Learning from a computed binder run against a ferredoxin-type domain

The target is a 4Fe-4S ferredoxin-type domain-containing protein from Chloroflexota, a member of a family that typically uses cysteines to hold iron-sulfur clusters for electron transfer. The binder is a minibinder of 81 residues. Both sequences come first, because every residue number below refers to them.

The target chain: MPAVNDRRYVTKNPYHFGKPIVDIDLCNACGICWIGCPDGAISKFDDYIVIDYENCRGCGVCVQQCARNVIKLVQEDE

The starting binder: SRVEELHRRFMKASAKIFKKYGLDEAWQEMAAAVLKAVKKNDVALFRDTARDKLEDVRDEIDEEDYDRLMDLLEELVAAAS

Co-folded model of the target and the binder:
């Protein structure tokens, strides 16, 4: 537990399983991740998608749903 | 809209260069940062935000590629204005 009486160990907004990063060369903006994001954090454009990291909790649903396997979770170091 | 075309063209061109240097995460951070300007249809906010993000990676890409992206950004901003 963090030392400041916070029962959570994190002093910033962590991603649950990791920060989703899109392979920008391989993504075709099909929109499956945008439809399925439980936090509504993804915007779809014609040629790419954008993940709004203010809203994303790093649940990994987009990684599992991406048929092209172009989204990876990365861990943020503190 | 004109900001949407600026957004589309700039993001496509910058993606190629950022990928060349392995900067996929930085590109996604830039894409997320400019989204506010796109939603507001605000060309100046887009330009200022994109310039900041390019400067953040300036030391990680060749000067020629940095200059190309800055020149493209200014061209697209002028066309959108």
């Amino acid at each position: 537990m963090p030392a400041v009486n916070d029962r959570r160990y994190v002093t910033k907004n962590p991603y649950h399983f990791g920060k989703p990063i899109v392979d920008i060369d391989l993504c075709n903006a099909c929109g499956i991740c945008w439809i399925g994001c439980p936090d509504g954090a993804i915007s779809k454009f014609d040629d790419y998608i954008v993940i709004d990291y203010e809203n994303c909790r790093g649940c990994g649903v987009c990684v599992q749903q991406c048929a092209r396997n172009v989204i990876k979770l990365v861990q943020e170091d503190e | 809209s004109r900001v949407e075309e600026l957004h589309r063209r700039f993001m496509k061109a910058s993606a190629k260069i950022f990928k060349k240097y392995g900067l996929d995460e930085a590109w996604q951070e830039m894409a997320a940062a400019v989204l506010k300007a796109v939603k507001k249809n605000d060309v100046a906010l887009f330009r200022d935000t994109a310039r900041d993000k390019l400067e953040d990676v300036r030391d990680e890409i060749d000067e020629e590629d940095y200059d190309r992206l800055m020149d493209l950004l200014e061209e697209l901003v002028a066309a959108a204005s």

The site on the target mixes strands and loops. The strands supply K19, I21, V22, S43, K44, V50, I51 and V74, while the loops supply D23, I24, D25, F45, D46, D47, Y48, D52, Y53 and E76. In chemical terms, that is a greasy, partly aromatic surface edged with acid, with one notable lysine, K19. The binder meets it with its first two helices. From helix 1, H7 and M11 rest on the target's Y48, K12 pairs with D47, and the binder's own K19 pairs with D23. From helix 2, E25 and E29 pair with the target's K19, W27 covers I24 and Y48, Q28 and A32 lie against Y53, A31 sits on V50, and L35 sits on F45.

Everything here is computed, not measured: the structures are predicted, and each effect comes from comparing how favorable the modelled interfaces look. Each candidate is compared with the best design so far, the incumbent, which at the outset is the starting binder.

The first candidate carries A15W + E25F. In the incumbent, A15 on helix 1 touches I24, and E25 on helix 2 pairs with the target's K19 and lies against I21, with the acidic E76 uncomfortably near. If I had to sum up A15W + E25F in a word, it'd be neutral, as far as the prediction goes, and the incumbent stays. W15 now covers D23, I24 and D25 and hydrogen-bonds to D25, while F25 spreads over K19, I21, V74 and E76. Probably the added aromatic surface is offset by the salt bridge that F25 cannot make.

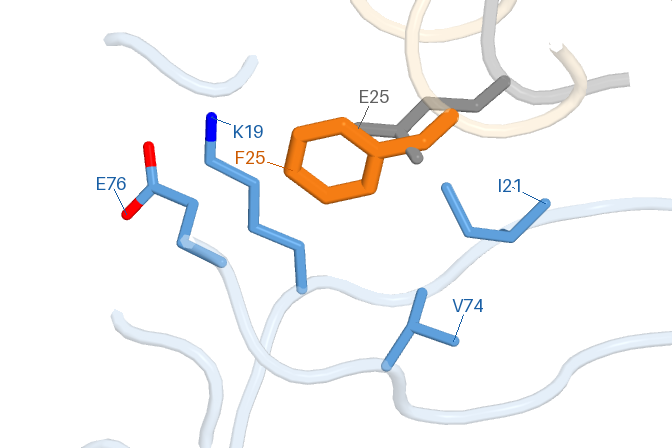
E25F in the first candidate, with the old side chain in gray, the new one in orange and the target's K19, I21, V74 and E76 in blue. In every panel, a dashed line is a polar contact in that particular model; the discussion ignores those that don't recur across predictions.

The second candidate is R8K + D24E, two swaps that keep the charge. R8 on helix 1 only grazes Y48, and D24 on helix 2 sits near D23, acid against acid. Entry note: the R8K + D24E variant of this binder is predicted to bind the target about as tightly as the incumbent, which therefore stands. K8 skims D46, D47 and Y48, and E24 skims I21, V22 and I24. Neither forms a firm contact, which fits an even result when the charges are unchanged.

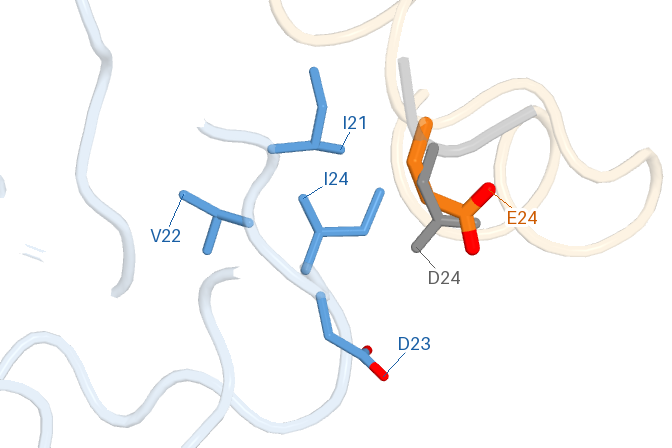
D24E beside the target's I21, V22, D23 and I24.

W27F + Q28V changes two neighbors on helix 2. W27 covers I24 and Y48, and Q28 lies against Y53. With W27F + Q28V in place, the binder appears, in the model, to underperform the incumbent, and it is set aside. The prediction doesn't settle on a trustworthy docked arrangement, so there are no new contacts to interpret. One plausible factor is that valine lacks the amide with which glutamine can hydrogen-bond, but the pair was changed together and the blame can't be divided.

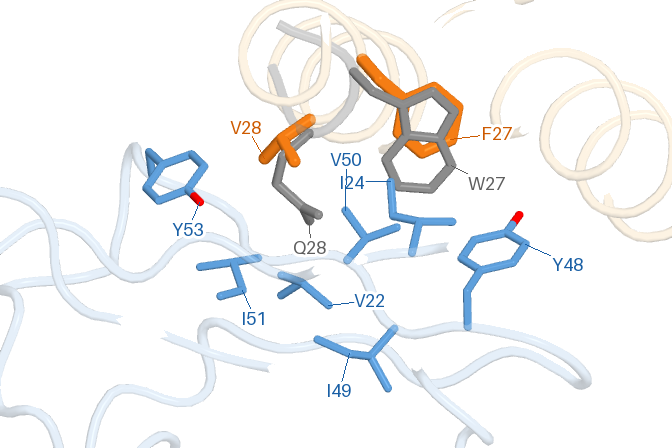
W27F and Q28V, with the target's V22, I24, Y48, I49, V50, I51 and Y53.

The following candidate, K12S + A31Y, alters both helices. K12 lies along D47 and forms a salt bridge with it, and the small A31 rests on V50. With K12S + A31Y, the binder is expected to bind less tightly, so the incumbent remains. Again the docked position is too uncertain to read contacts from. Serine carries no charge to pair with D47, which may be part of the loss, though the much larger tyrosine at 31 could equally be responsible.

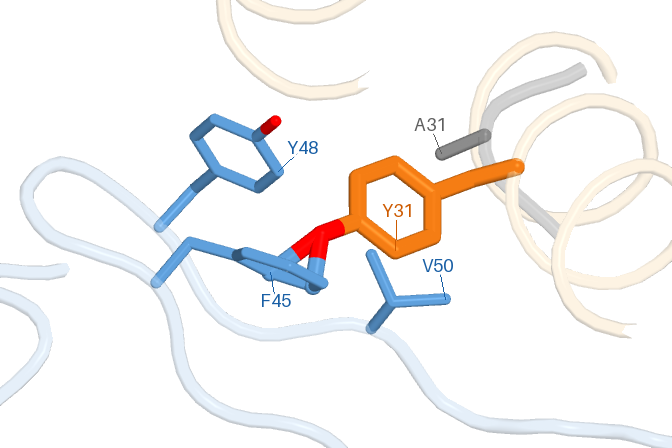
A31Y near the target's F45, Y48 and V50.

R8E + Q28N is next. At this point R8 still only brushes Y48, and Q28 still touches Y53 alone. With R8E + Q28N introduced, the predicted affinity of the binder for the target rose, and by a large margin. This candidate becomes the incumbent, so E8 and N28 are carried forward. N28 now touches I21, V22 and Y53, and its side chain hydrogen-bonds to the backbone of V22. E8 lies on F45 and Y48, despite having D46's like charge nearby. The new hydrogen bond at N28 is a likely contributor, but the two mutations arrived together and neither can claim the gain alone.

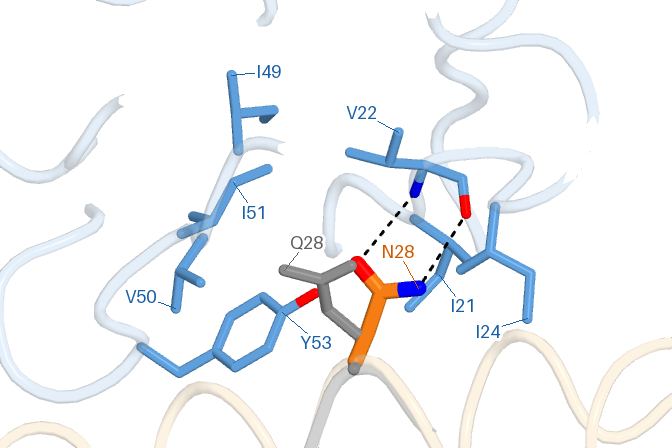
Q28N among the target's I21, V22, I24, I49, V50, I51 and Y53.

K19A + E25F tests two charged positions on the new incumbent. The binder's K19 forms a salt bridge with D23 and lies against I24 and D25, while E25 pairs with the target's K19 and touches I21. If I had to sum up K19A + E25F in a word, it'd be neutral, again by prediction, and neither mutation is kept. A19 still touches I24 and D25, and F25 touches I21 and V74. Two salt bridges disappear without a net penalty, perhaps because the phenylalanine's greasy contacts make up for them.

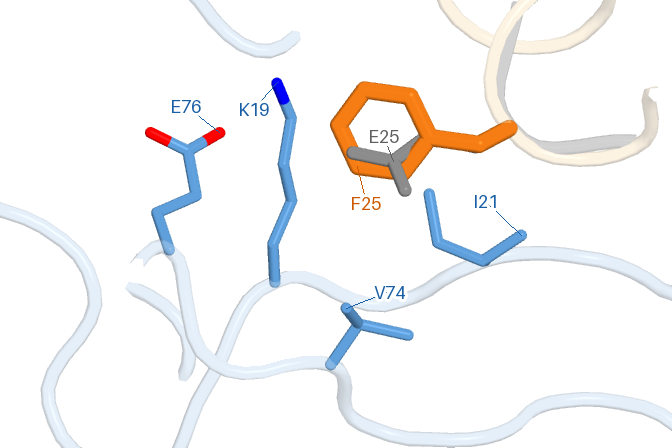
E25F, seen with the target's K19, I21, V74 and E76.

E8L + N28Y alters both of the positions that had just changed. E8 lies on F45 and Y48 near the acidic D46, and N28 holds the V22 backbone while touching I21, V22 and Y53. Entry note: the E8L + N28Y variant of this binder is predicted to bind the target far less tightly than the incumbent, and E8 and N28 stay. The model offers no docked arrangement worth trusting. Tyrosine is much bulkier than asparagine and lacks its amide, so a poor fit at 28 is a reasonable guess, but the separate share of E8L is unknown.

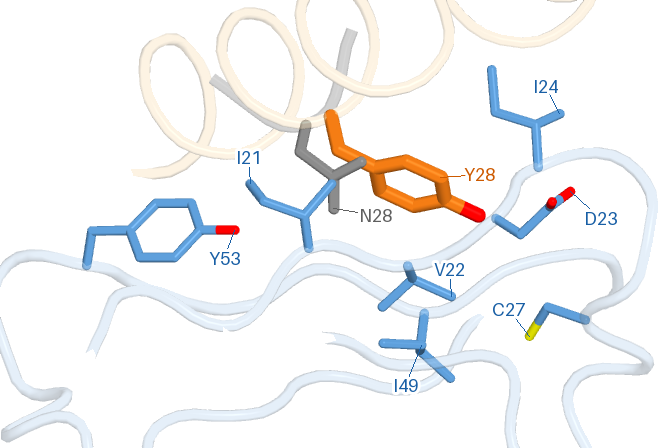
N28Y with the target's I21, V22, D23, I24, C27, I49 and Y53.

With H7F + D24E, the attention moves to H7, which lies on F45 and Y48 and hydrogen-bonds to Y48, and to D24, which touches I24 and hydrogen-bonds to its backbone while sitting close to D23. With H7F + D24E in place, the binder appears to match the incumbent in the prediction, so nothing changes. F7 makes no lasting contact with the target, and E24 keeps only the awkward closeness to D23. Elsewhere, the binder's K19 picks up a salt bridge with D25 and L35 reaches V50, which may compensate for what is lost.

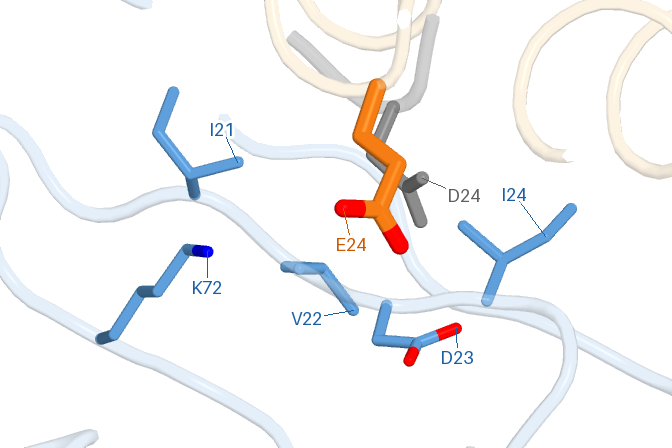
D24E near the target's I21, V22, D23, I24 and K72.

N28L + A32I makes two helix 2 positions larger or greasier. N28 has its hydrogen bond to the V22 backbone and its contacts with I21, V22 and Y53, and A32 touches Y53. With N28L + A32I, the binder is expected to bind much less tightly, and the incumbent holds. No dependable docked position emerges, so the contacts can't explain the drop directly. Leucine cannot form the side-chain hydrogen bond that asparagine made, which is a likely part of the cost, though A32I may add its own.

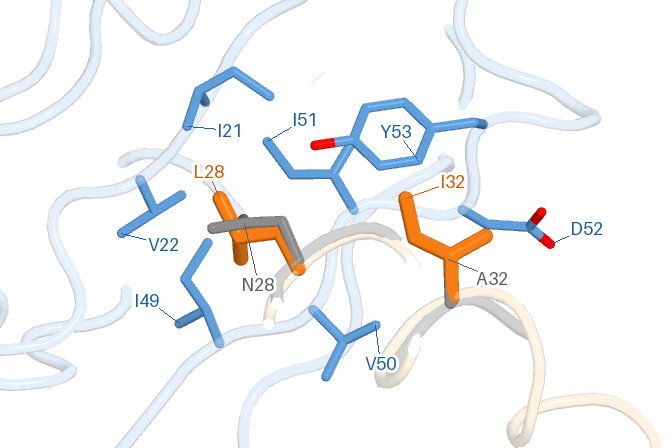
N28L and A32I laid onto the earlier design's pose, with the target's I21, V22, I49, V50, I51, D52 and Y53.

K12A + L35Y follows. K12 touches D47 and Y48 and pairs with D47, and L35 lies on F45 and D52. With K12A + L35Y introduced, the predicted affinity of the binder for the target fell, and both original residues are retained. A12 has no steady partner on the target. Y35 does well on paper, touching S43, F45 and V50 and hydrogen-bonding to S43. That makes the lost K12 to D47 salt bridge the more natural suspect, without proving it.

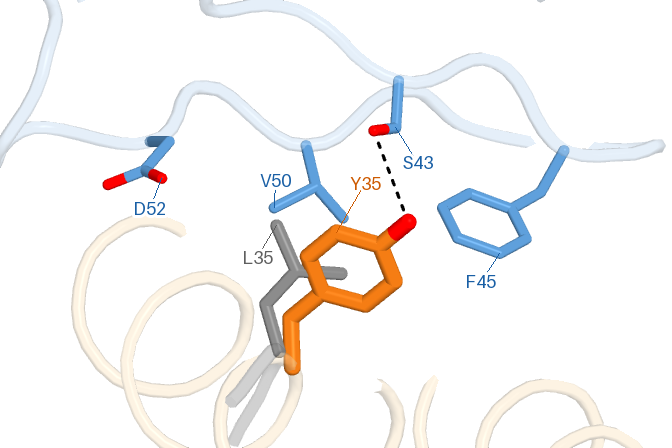
L35Y beside the target's S43, F45, V50 and D52.

The next candidate is E5D + W27R. E5 on helix 1 has no steady contact with the target, while W27 covers I24 and Y48. If I had to sum up E5D + W27R in a word, it'd be better, and the predicted gain is large. It becomes the incumbent, now carrying D5 and R27 as well as E8 and N28. D5 still touches nothing on the target. R27 keeps I24, gives up Y48 and forms a salt bridge with D25. Since position 5 is idle before and after, the new charge pair at 27 is the likelier source of the gain. Around it, E8 now hydrogen-bonds to the backbone of D46, and E4 touches F45.

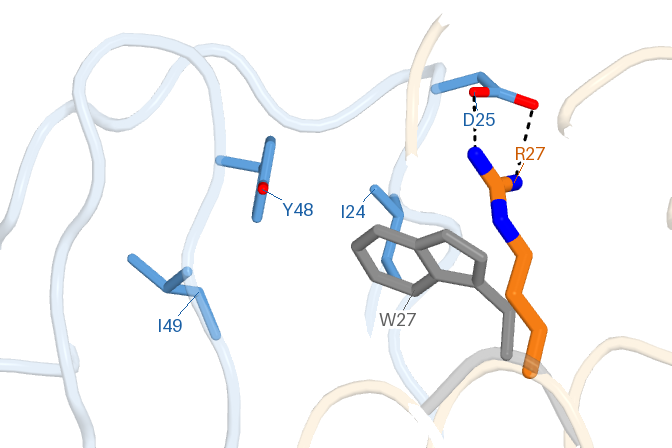
W27R with the target's I24, D25, Y48 and I49.

E8R + K19Y reverses one charge and removes another. E8 touches F45, D46 and Y48, and its side chain hydrogen-bonds to the D46 backbone. The binder's K19 pairs with D23. Entry note: the E8R + K19Y variant of this binder is predicted to bind the target far less tightly than the incumbent, which is kept. R8 holds on to Y48 but loses F45 and D46, and Y19 finds no steady contact. A positive charge might seem welcome near D46, yet the result suggests that the glutamate's lost contacts matter more. The loss of K19's salt bridge may also count.

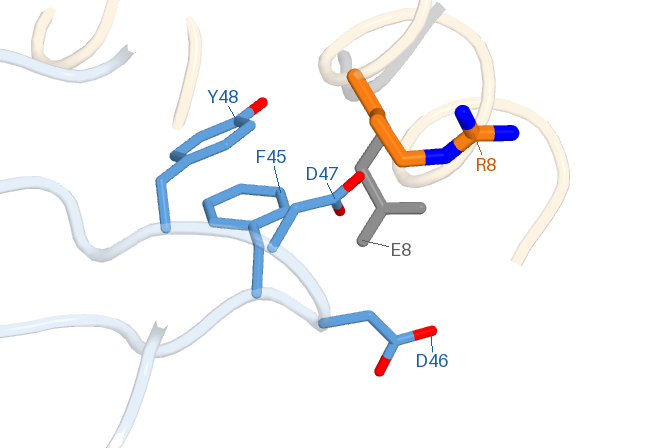
E8R near the target's F45, D46, D47 and Y48.

R27W + V38E puts tryptophan back at 27 and places an acid at 38. R27 touches I24 and pairs with D25, and V38 on helix 2 has no steady contact. With R27W + V38E in place, the binder appears, by prediction, to underperform the incumbent by a wide margin, so R27 stays. W27 touches I24 and Y48 again, and E38 lies on F45 and hydrogen-bonds to Y48. Those additions don't rescue the candidate. The missing charge pair with D25 is a probable cause, though E38 may disturb its surroundings too, since H7 loses its contact with F45.

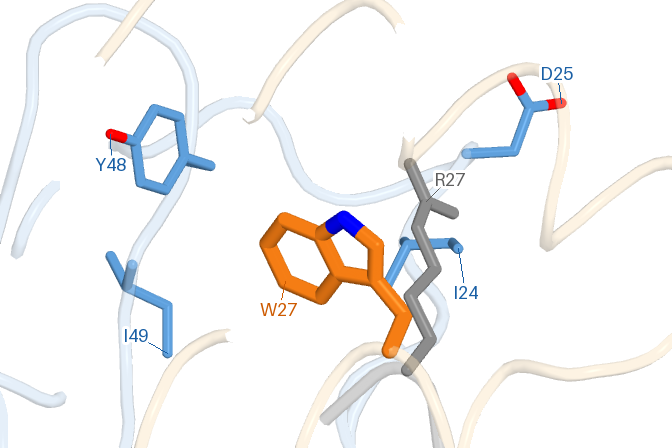
R27W with the target's I24, D25, Y48 and I49.

E4L + A31L offers more greasy surface on both helices. E4 touches F45, and A31 touches V50. With E4L + A31L, the binder is expected to bind much less tightly, and the incumbent is unchanged. L31 does gain ground, reaching I24 and Y48 as well as V50, but L4 touches nothing steadily and E8 loses its hydrogen bond to the D46 backbone. The larger side chain at 31 may gain its contacts at the expense of others, although E4L could also be to blame.

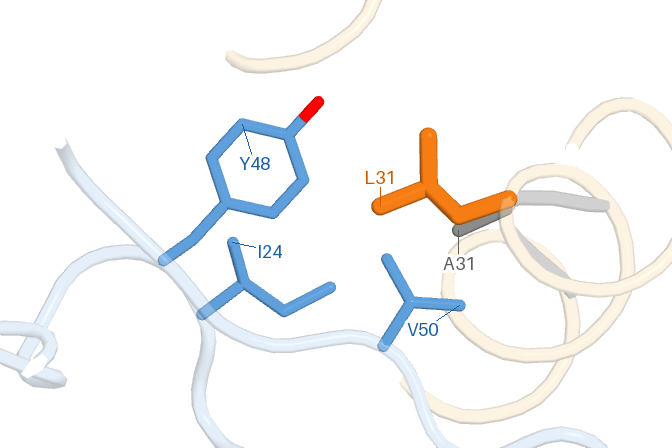
A31L against the target's I24, Y48 and V50.

R27W + D56S pairs the same tryptophan with a different partner. R27 still holds I24 and D25, and D56, on helix 3, has no steady contact with the target. With R27W + D56S introduced, the predicted affinity of the binder for the target fell sharply, and R27 stays in place. W27 touches I24 and Y48 as before, and S56 touches nothing. With position 56 away from the contacts in both versions, the loss of the R27 to D25 salt bridge is the likelier explanation.

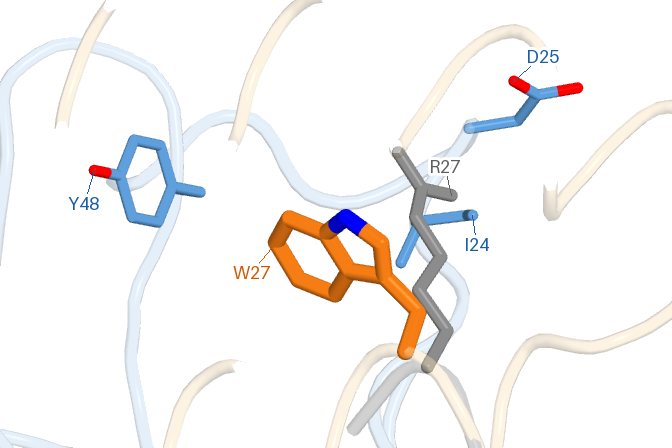
R27W, shown with the target's I24, D25 and Y48.

E8D + L35D shortens one acid and creates another. E8 has its contacts with F45, D46 and Y48 and its hydrogen bond to the D46 backbone, while L35 covers S43, F45, V50 and D52. If I had to sum up E8D + L35D in a word, it'd be worse, by a large predicted margin, and the candidate is dropped. D8 is left with little beyond the like charge of D47 nearby, and D35 merely skims S43, F45 and V50. A charged side chain is a poor replacement for leucine on a greasy patch, which likely accounts for some of the damage.

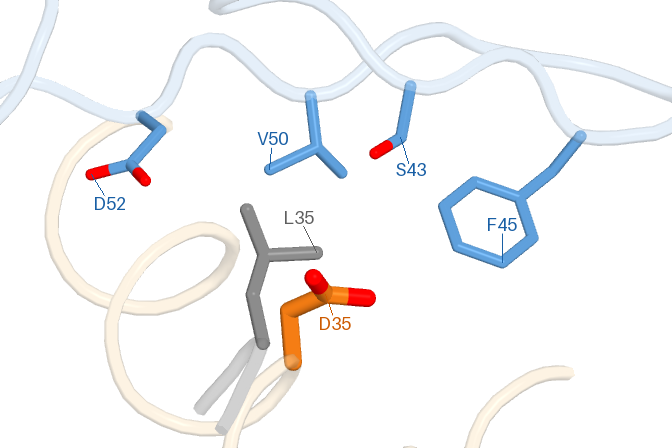
L35D beside the target's S43, F45, V50 and D52.

E8D + N28Q repeats the shorter acid alongside a longer amide. E8's contacts are as just described. N28 touches I21, V22 and Y53, with hydrogen bonds to the V22 backbone and to Y53. Entry note: the E8D + N28Q variant of this binder is predicted to bind the target far less tightly than the incumbent, so both positions keep their residues. Q28 retains the V22 hydrogen bond and adds I24, but loses the bond to Y53. D8 still touches Y48 but no longer F45 or D46. Aspartate's shorter reach is a reasonable explanation for part of the drop.

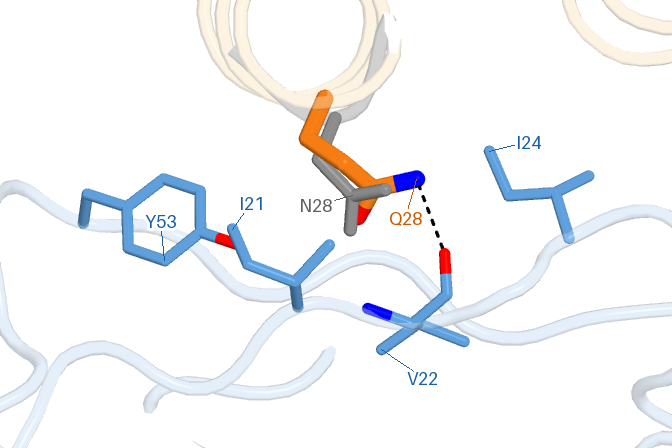
N28Q among the target's I21, V22, I24 and Y53.

R27N + L35W changes a charge and enlarges a greasy residue. R27 touches I24 and pairs with D25, and L35 covers S43, F45, V50 and D52. With R27N + L35W in place, the binder appears, in the model, to underperform the incumbent badly, and neither mutation is adopted. N27 only skims I24. W35 touches S43 and F45 and hydrogen-bonds to S43, but gives up V50 and D52. Asparagine has no charge to offer D25, which probably hurts, with an uncertain contribution from the tryptophan.

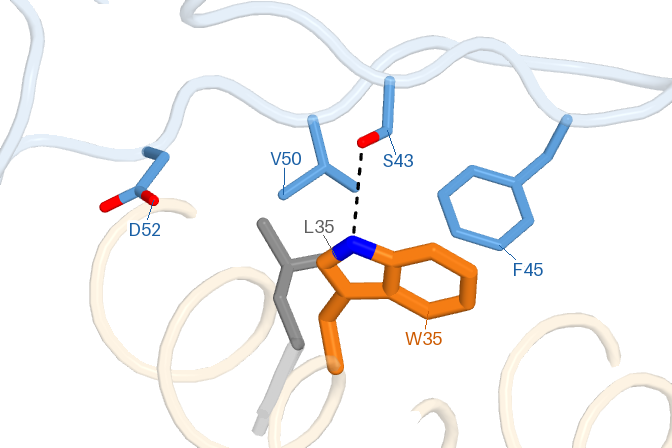
L35W near the target's S43, F45, V50 and D52.

K19R + E29S touches two salt bridges. The binder's K19 pairs with D23, and E29 pairs with the target's K19. With K19R + E29S, the binder is expected to bind just as tightly, and the incumbent is left as it was. R19 pairs with D25 instead of D23, and S29 hydrogen-bonds to the target's K19. Each position keeps a polar partner, which may be why the result is level.

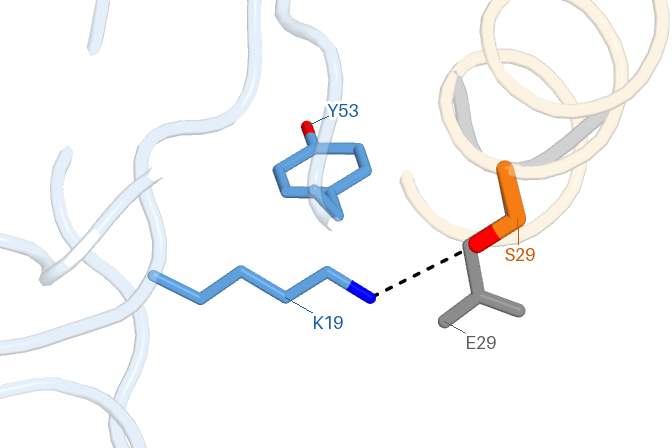
E29S with the target's K19 and Y53.

The overall best is therefore the design carrying E5D, R8E, W27R and Q28N, which is predicted to bind far more tightly than the starting binder.

The final binder: SRVEDLHERFMKASAKIFKKYGLDEARNEMAAAVLKAVKKNDVALFRDTARDKLEDVRDEIDEEDYDRLMDLLEELVAAAS

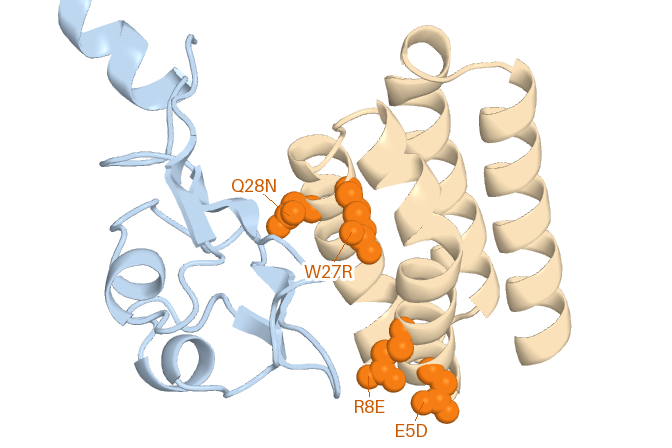
The whole final complex, with the target in pale blue, the binder in pale orange, and the side chains that differ from the start as orange spheres.

What does this target want from a binder? The predictions favor a positive charge at position 27, where arginine can touch I24 and pair with D25; tryptophan and asparagine both lose ground there. They favor asparagine at 28, a compact amide that can hydrogen-bond to the V22 backbone and lie among I21, V22 and Y53. Valine, tyrosine, leucine and even glutamine all appear in weaker candidates. At 8, they favor glutamate, long enough to reach F45 and D46; leucine, arginine and aspartate all coincide with large losses. Nearly all these comparisons involve a second mutation, so they are strong hints, not isolated proofs.

Around that core, leucine at 35 suits the patch formed by F45 and V50, and an acid looks especially unsuitable there. Lysine at 12 is worth keeping opposite D47, and a small alanine at 31 is the safer choice against V50. Positions 7, 15, 19, 24, 25 and 29 look more forgiving, since some substitutions there leave the prediction level, though paired mutations can hide offsetting effects. The broader lesson is to avoid counting contacts as if they were all equal: several candidates gain greasy or aromatic contacts and still fall behind. The predictions favor meeting the acidic loop with well-placed positive charge, satisfying the exposed backbone with polar side chains of the right length, and saving greasy residues for the greasy patch.